The target is a bacterial transcriptional regulator, possibly a single domain of it.

Target sequence: MPHRKVTAIIRSDALEKVESRLQEFGVRGISVSRVKGYGEYANFYARDWLTSHARIEIFTAAEHAEQIVAAIIDAAHVGQAGDGIVAILPVEKLYRIRSRAEAFAGEI

Starting antibody Fv, with heavy chain (HC) and light chain (LC) each numbered sequentially: VH: QVQLVQSGAEVRKPGASVKVSCKASGDTSGTSLISWVRQAPGQGLEWMGSIYPPVGTAAYAQKFQGRVTITADESTSTAYMELSSLRSEDTAIYYCARFLLKLQKFDSWGKGTLVTVSS VL: DIQMTQSPSTLSASIGDRVTITCRASEGIGNNLAWYQQKPGKAPKLLIYKASNLESGAPSRFSGSGSGTDFTLTISSLQPDDFATYYCQQLYLMKVTFGGGTKLEIK

This is the structural model for those sequences.
């Protein structure tokens, strides 16, 4: 499979630093959405016990995924619970809507 | 600024391995890579690989994949390049260089380490 | 991977000449292109970064231009110290590509 999806859940306050680091590594496009959830040390007694996080999604070539993961980990790391997670997922097929065609390995 | 100090010249026989060190000193602030670039006599610059020391992730040129290993020890500010299965065509000067990601430039180069591979 | 094509491979010129060296990337790299000068027996020395920014301490007769795929290094009036080999360089996701080099020789 020539493509991967890198997906990360990070603290909202780390988002700007992660975005900047990804740009410096040369990542061309990312998708960001706001999510709510809880993790290892959720405080169920707080008024809003679900914490706000950012979800980042990046489609990339298989050979680039580890470099992107490294950029996200370093930029988001503070060494505490709730720093987040990042995963590499296989992509069975990837299409570009503009060209109406399947993307080849080096296209993105 | 940053100074990169490399280990001394090495002589090896074909089939052996060599490990070259690169110690950074001075102002090491800023997000950077350490890259290894070699130059055979009379030839151009050839990138071998880079490492991102905060995470330890490395990337390698396809030509060297499987023969080169690049590592870093952040506690000593030292990067290492190990090249195995040496051949006579691996005779070259091996440079380490620091790449500043924000400015997209190699801002500091080591003086180079001559590795000679001969019987 | 991104390929960098540098031309010419060798250039003969006289002191006082205006010299241009070109570098072409196989795909768009924005302005993320640097130029280096190398003299025999020495490590490369940075001249230009981000296509057009003169590195501190580099002579003002050096300038860079271009964006996207086509880049040029210009020496406005060649000096004796400028006879050297020149390289362009780009980086994408930790992977580095150098151009093949241009050896600038005295005519």
């Amino acid at each position: 499979m020539p493509h991967r999806k890198v997906t990360a859940i990070i603290r909202s306050d780390a988002l700007e630093k992660v975005e900047s680091r990804l740009q410096e590594f040369g990542v061309r496009g990312i998708s960001v959405s706001r999510v709510k959830g809880y993790g290892e040390y959720a405080n169920f007694y707080a008024r809003d016990w679900l914490t706000s996080h950012a979800r980042i999604e990046i489609f990339t070539a298989a050979e680039h995924a580890e470099q992107i993961v490294a950029a996200i980990i370093d930029a988001a790391h503070v060494g505490q619970a709730g720093d987040g997670i990042v995963a590499i997922l296989p992509v069975e097929k990837l299409y570009r809507i503009r060209s109406r065609a399947e993307a080849f390995a080096g296209e993105i | 600024q940053v100074q990169l100090v490399q280990s001394g010249a090495e002589v090896r026989k074909p089939g052996a391995s060599v490990k070259v060190s690169c110690k950074a000193s001075g102002d090491t602030s800023g997000t950077s890579l350490i890259s290894w670039v070699r130059q055979a006599p009379g030839q151009g610059l050839e990138w071998m690989g880079s490492i991102y020391p905060p995470v330890g992730t490395a990337a390698y040129a396809q030509k060297f994949q499987g023969r080169v290993t690049i590592t870093a020890d952040e506690s000593t500010s030292t990067a290492y390049m190990e090249l195995s299965s040496l051949r006579s065509e691996d005779t070259a000067i091996y440079y380490c260089a620091r790449f500043l990601l924000k400015l997209q430039k190699f801002d500091s180069w080591g003086k180079g380490t001559l590795v000679t591979v001969s019987s | 991977d991104i390929q960098m094509t540098q031309s010419p491979s060798t250039l003969s010129a006289s002191i006082g000449d205006r010299v241009t060296i070109t570098c072409r990337a196989s795909e768009g790299i924005g302005n993320n292109l640097a130029w280096y000068q190398q003299k025999p027996g020495k490590a490369p020395k940075l001249l230009i970064y981000k296509a057009s920014n003169l590195e501190s301490g580099a002579p003002s007769r050096f300038s860079g231009s271009g964006s996207g795929t086509d880049f040029t290094l210009t020496i406005s009036s060649l000096q004796p110290d400028d006879f050297a080999t020149y390289y362009c360089q780009q980086l994408y996701l930790m992977k580095v590509t150098f151009g093949g080099g241009t050896k600038l020789e005295i005519k």

Every structure and binding outcome here comes from computation rather than measurement.

## HC position 54

Problem: HC P54, in CDR-H2, packs against target D74. Does P to N at position 54 render the binder less effective at binding the target?

Solution: No, it is predicted to be more effective. N54 keeps the packing and adds a hydrogen bond to D74, while the backbone of LC G28 gains one to target R28. Unlike proline, asparagine can donate a hydrogen bond to a carboxylate, which probably explains the gain. This candidate becomes the baseline, the design that receives the next mutation.

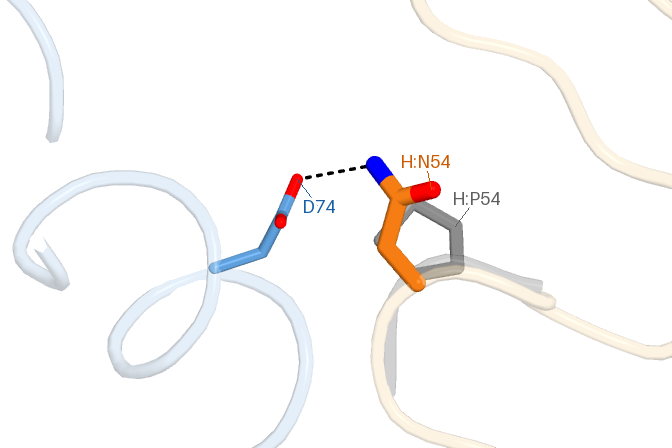
HC P to N at position 54 beside target D74, with the old side chain gray, the new one orange and the target's residues blue. Dashes in these pictures mark polar contacts in a single prediction; only those that persist from model to model count as bonds in the text.

## HC position 57

Problem: HC T57 rests on target E66 and A70. Could you tell me whether T to V at position 57 improves affinity?

Solution: No, predicted affinity is about steady. V57 keeps A70 and loses E66. Valine resembles threonine in shape, so the hydroxyl and the E66 contact seem to matter little. The baseline keeps T57.

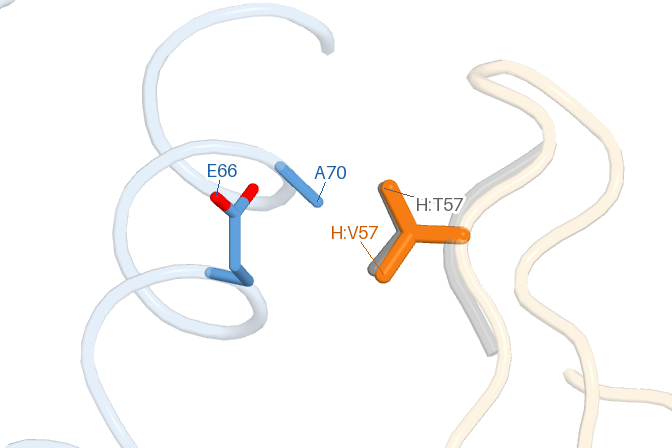
HC T to V at position 57, with target E66 and A70.

## HC position 33

Problem: HC L33, in CDR-H1, only grazes target F25. Identify the impact of L to Q at position 33 on binding strength.

Solution: Predicted binding strength decreases sharply, and the binder can no longer be placed reliably on the target. So faint a contact does not explain this. Leucine's nonpolar shape may support the neighboring binding loops. L33 stays.

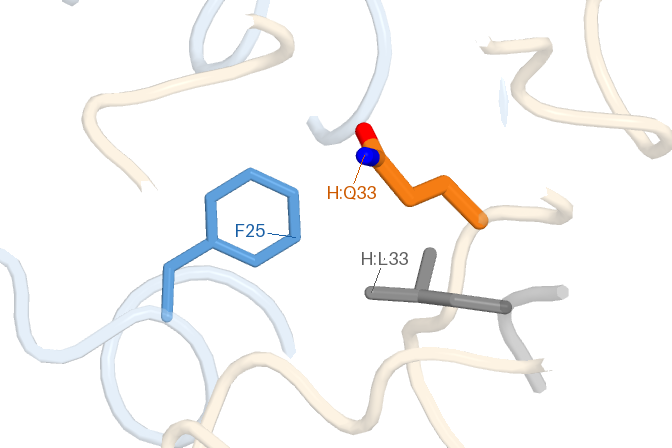
HC L to Q at position 33, with target F25.

## LC position 27

Problem: LC E27 forms a salt bridge with target R28 in the starting design but only brushes it in the baseline. Does E to N at position 27 make the binder less effective?

Solution: No, it is predicted to be about equally effective. N27 has no lasting target contact, and LC L93 picks up target I68. The charge pair appears dispensable. The baseline is unchanged.

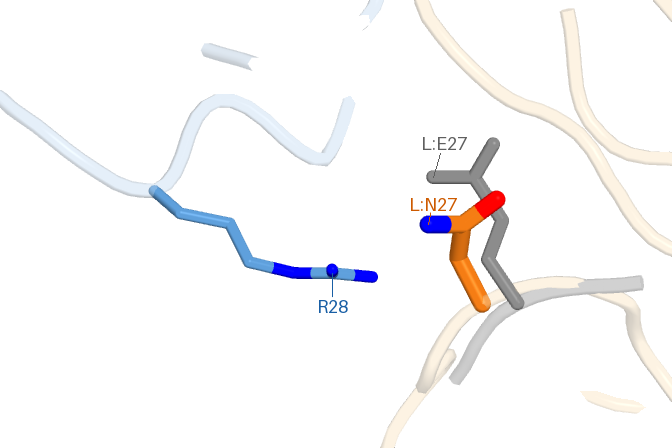
LC E to N at position 27, with target R28.

## HC position 59

Problem: HC A59 lies against target Q67. Please tell me whether A to F at position 59 improves affinity.

Solution: No, predicted affinity drops steeply, and no dependable binding pose emerges. Alanine already reaches the target helix, so a much larger side chain probably has too little room. A59 is retained.

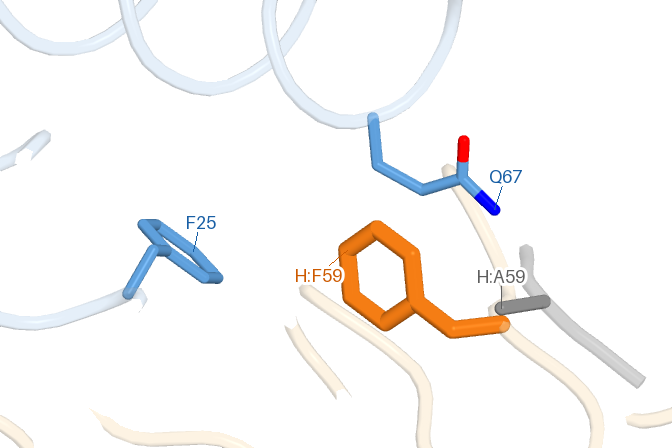
HC A to F at position 59, with target F25 and Q67.

## LC position 93

Problem: LC L93, in CDR-L3, packs against target F25 and H64, and its backbone hydrogen-bonds to that of F25. Identify the impact of L to T at position 93 on binding strength.

Solution: Computed binding strength falls greatly, leaving the pose uncertain. Threonine is shorter and more polar, and likely cannot fill the space by these rings. Leucine's fit may also hold the two backbones together. The mutation is discarded.

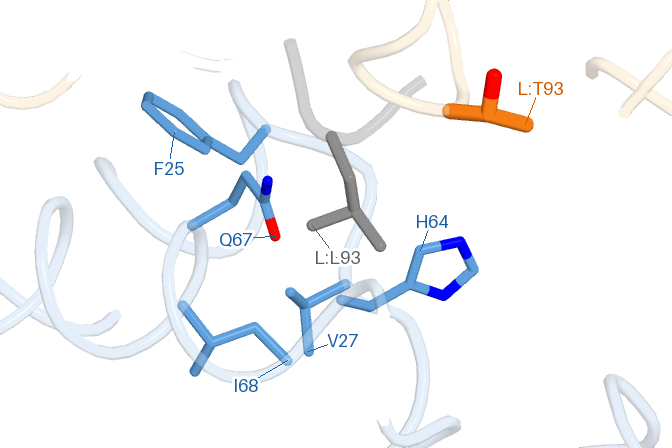
LC L to T at position 93, laid onto the baseline pose with target F25, V27, H64, Q67 and I68.

## LC position 93 again

Problem: LC L93 still sits against target F25 and H64. Does L to Q at position 93 render the binder less effective?

Solution: Yes, far less effective in the prediction, with no trustworthy pose. Glutamine has the reach that threonine lacks, but ends in a polar amide. Together, the two candidates suggest that this site needs nonpolar bulk. The baseline keeps L93.

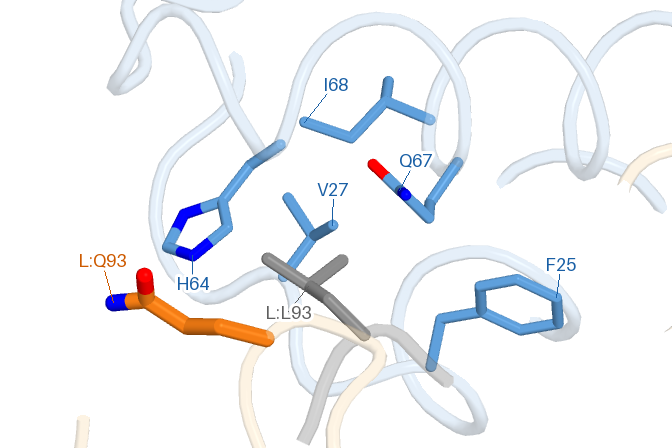
LC L to Q at position 93, laid onto the baseline pose with target F25, V27, H64, Q67 and I68.

## HC position 33 again

Problem: HC L33 sits at the edge of target F25. Can you say whether L to A at position 33 improves affinity?

Solution: No, predicted affinity drops a long way, and the complex has no reliable arrangement. Alanine adds no polar group, so polarity alone cannot account for both losses here. Removing leucine's bulk may leave a gap beneath the loops. L33 remains.

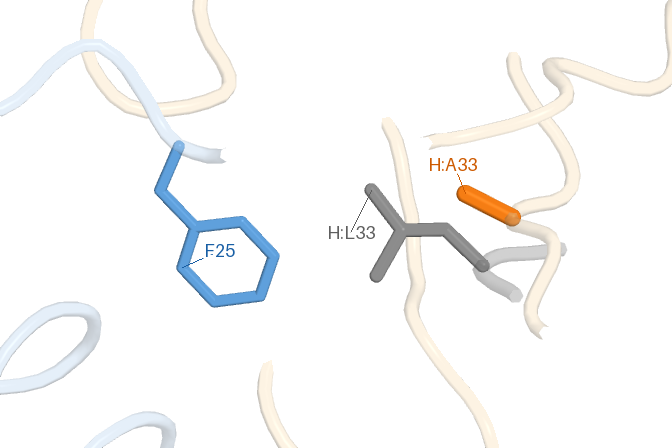
HC L to A at position 33, with target F25.

## LC position 95

Problem: LC K95 makes only glancing contact with target E63 and H64. Identify the impact of K to M at position 95 on binding strength.

Solution: Predicted binding strength increases. M95 packs against H64, LC L93 reaches target Q67, and the backbone of LC M94 hydrogen-bonds to Q67. HC L33 settles against target F25, while HC T57 loses target E66. A flexible, uncharged side chain probably lies more easily on the histidine ring, letting CDR-L3 sit closer. This candidate becomes the baseline.

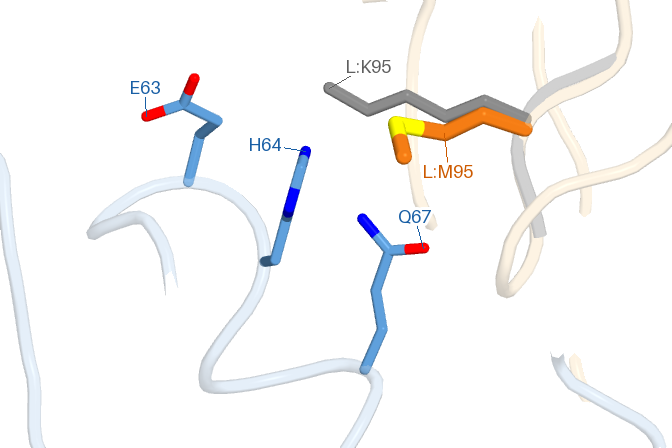
LC K to M at position 95, with target E63, H64 and Q67.

## LC position 91

Problem: LC L91 has no consistent contact with the target. Does L to K at position 91 make the binder less effective?

Solution: No, it is expected to be more effective. K91 hydrogen-bonds to the backbone of target E24. HC L101 also gains packing with E24, while HC L33 eases away from target F25. E24 lies near the end of a helix, where exposed carbonyls often welcome a positive donor, so lysine's reach and charge plausibly help. K91 joins the baseline.

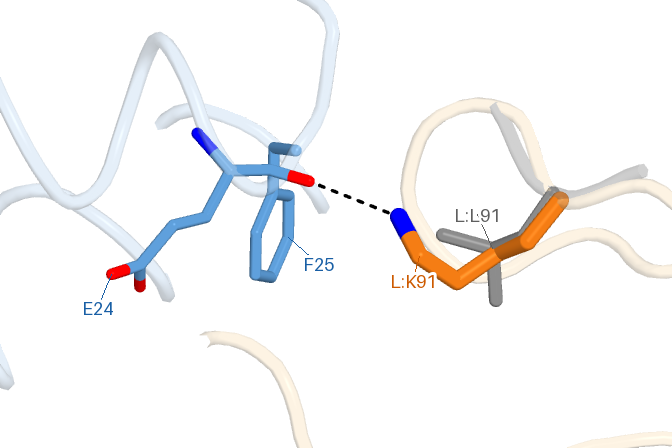
LC L to K at position 91, with target E24 and F25.

## HC position 59 again

Problem: HC A59 still packs against target Q67. Could you tell me whether A to Q at position 59 improves affinity?

Solution: No, modelled affinity drops heavily. Q59 hydrogen-bonds to target H64 and the backbone of target E63, but the binder shifts. Although HC L33 and T57 gain contacts, HC V55 leaves target D74, and LC L93 loses both its packing and its backbone bond with target F25. Like phenylalanine, glutamine seems too large, and its new bonds apparently cannot repay the displacement. A59 stays.

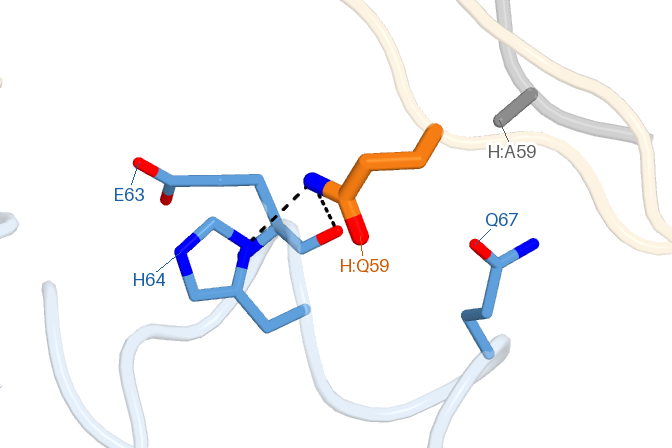
HC A to Q at position 59, with target E63, H64 and Q67.

## LC position 92

Problem: LC Y92 lies against target G26 and R28. Identify the impact of Y to F at position 92 on binding strength.

Solution: Predicted binding strength is essentially unaffected. F92 stays on G26 and touches target H64 in place of R28. The ring is preserved, so the hydroxyl seems to contribute little. The baseline keeps Y92.

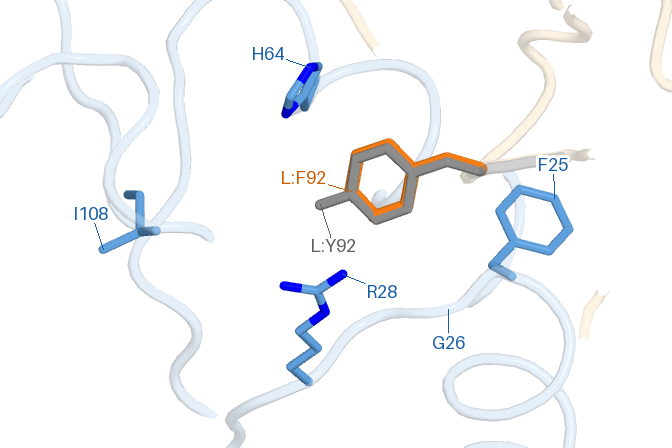
LC Y to F at position 92, with target F25, G26, R28, H64 and I108.

## HC position 54 again

Problem: HC N54 packs against target D74 and hydrogen-bonds to it. Does N to D at position 54 render the binder less effective?

Solution: Yes, it is predicted to be much less effective. D54 puts a negative charge beside D74, and the hydrogen bond disappears. HC Y52 gains target A71, but LC M95 loses target H64. Since the shape hardly changes, repulsion and the missing donor are the likely causes. N54 is kept.

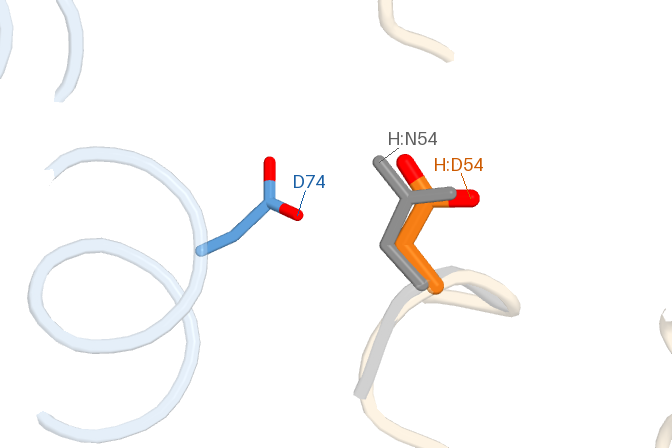
HC N to D at position 54, with target D74.

## HC position 33 revisited

Problem: HC L33 is only lightly in contact with target F25. Please tell me whether L to V at position 33 improves affinity.

Solution: No, predicted affinity drops severely, with no well-defined pose. Valine is hydrophobic, but shorter and branched nearer the backbone. Taken with glutamine and alanine, it suggests that leucine's particular shape matters, for reasons the target contacts do not reveal. L33 stays.

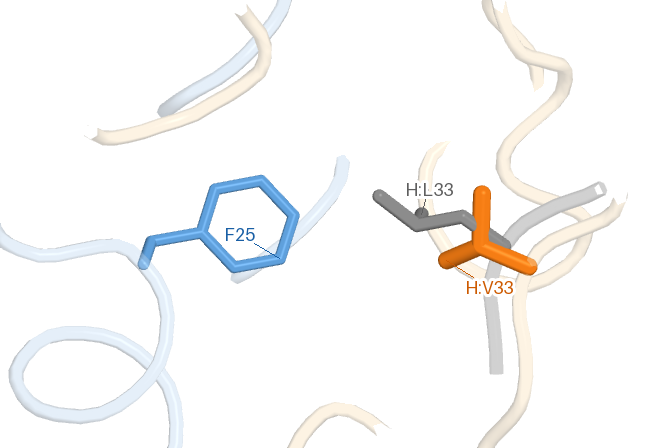
HC L to V at position 33, laid onto the baseline pose with target F25.

## LC position 92 again

Problem: LC Y92 covers target G26 and R28. Identify the impact of Y to M at position 92 on binding strength.

Solution: Computed binding strength decreases. M92 touches only G26. LC K91 loses its bond to target E24, LC L93 loses target Q67, and LC M95 loses target H64. In return, HC Y52 meets target A71 and the LC G28 backbone bonds to target R28. Since phenylalanine is tolerated, a flat ring probably helps seat CDR-L3. The baseline is unchanged.

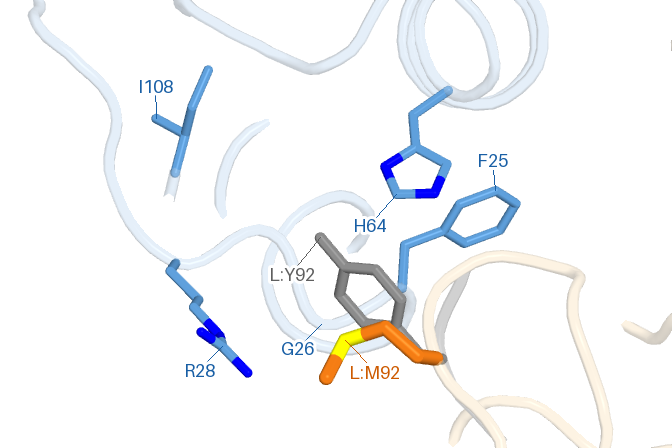
LC Y to M at position 92, with target F25, G26, R28, H64 and I108.

## HC position 104

Problem: HC Q104, in CDR-H3, hydrogen-bonds to the backbone of target E24. Does Q to S at position 104 make the binder less effective?

Solution: No, it is predicted to be about equally effective. The shorter S104 makes no stable target contact, and HC L101 loses its packing with E24. LC K91 still bonds to that backbone, which may make glutamine's contribution redundant. The baseline keeps Q104.

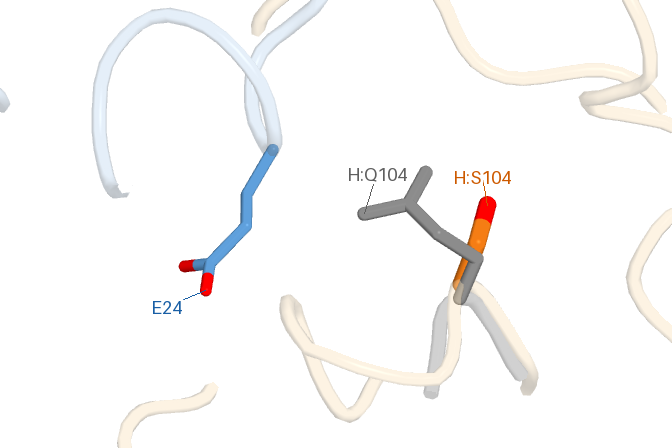
HC Q to S at position 104, with target E24.

## What the predictions favor

The best design carries three mutations: HC P to N at position 54, LC K to M at position 95, and LC L to K at position 91. It is predicted to bind far better than the starting design, with a confidently modelled interface.

Final sequence: VH: QVQLVQSGAEVRKPGASVKVSCKASGDTSGTSLISWVRQAPGQGLEWMGSIYPNVGTAAYAQKFQGRVTITADESTSTAYMELSSLRSEDTAIYYCARFLLKLQKFDSWGKGTLVTVSS VL: DIQMTQSPSTLSASIGDRVTITCRASEGIGNNLAWYQQKPGKAPKLLIYKASNLESGAPSRFSGSGSGTDFTLTISSLQPDDFATYYCQQKYLMMVTFGGGTKLEIK

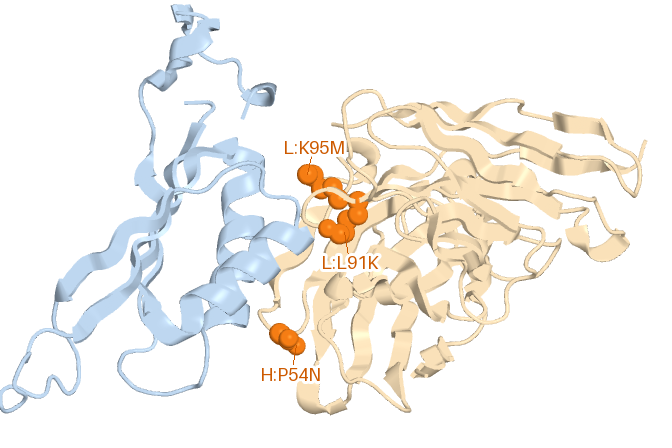
The whole final complex, with the target pale blue, the binder pale orange and the side chains that differ from the start as orange spheres.

The predictions favor nonpolar packing around target F25, H64 and Q67. LC L93 appears central, combining that packing with a backbone bond to F25, and methionine at LC 95 extends the patch. LC M94, HC Y52 and HC L101 also touch F25, though they are untested. An aromatic ring, tyrosine or phenylalanine, suits LC 92 over target G26.

Around this patch, the predictions favor hydrogen-bond donors: asparagine at HC 54 for target D74, and lysine at LC 91 for the backbone of target E24. HC 59 is best left small, and HC 33 best left as leucine. HC 57, HC 104 and LC 27 each tolerate the one substitution tried.

The changes to avoid, by prediction, are a negative charge facing target D74, a polar side chain at LC 93, loss of the ring at LC 92, and added bulk at HC 59, even when that bulk brings new hydrogen bonds.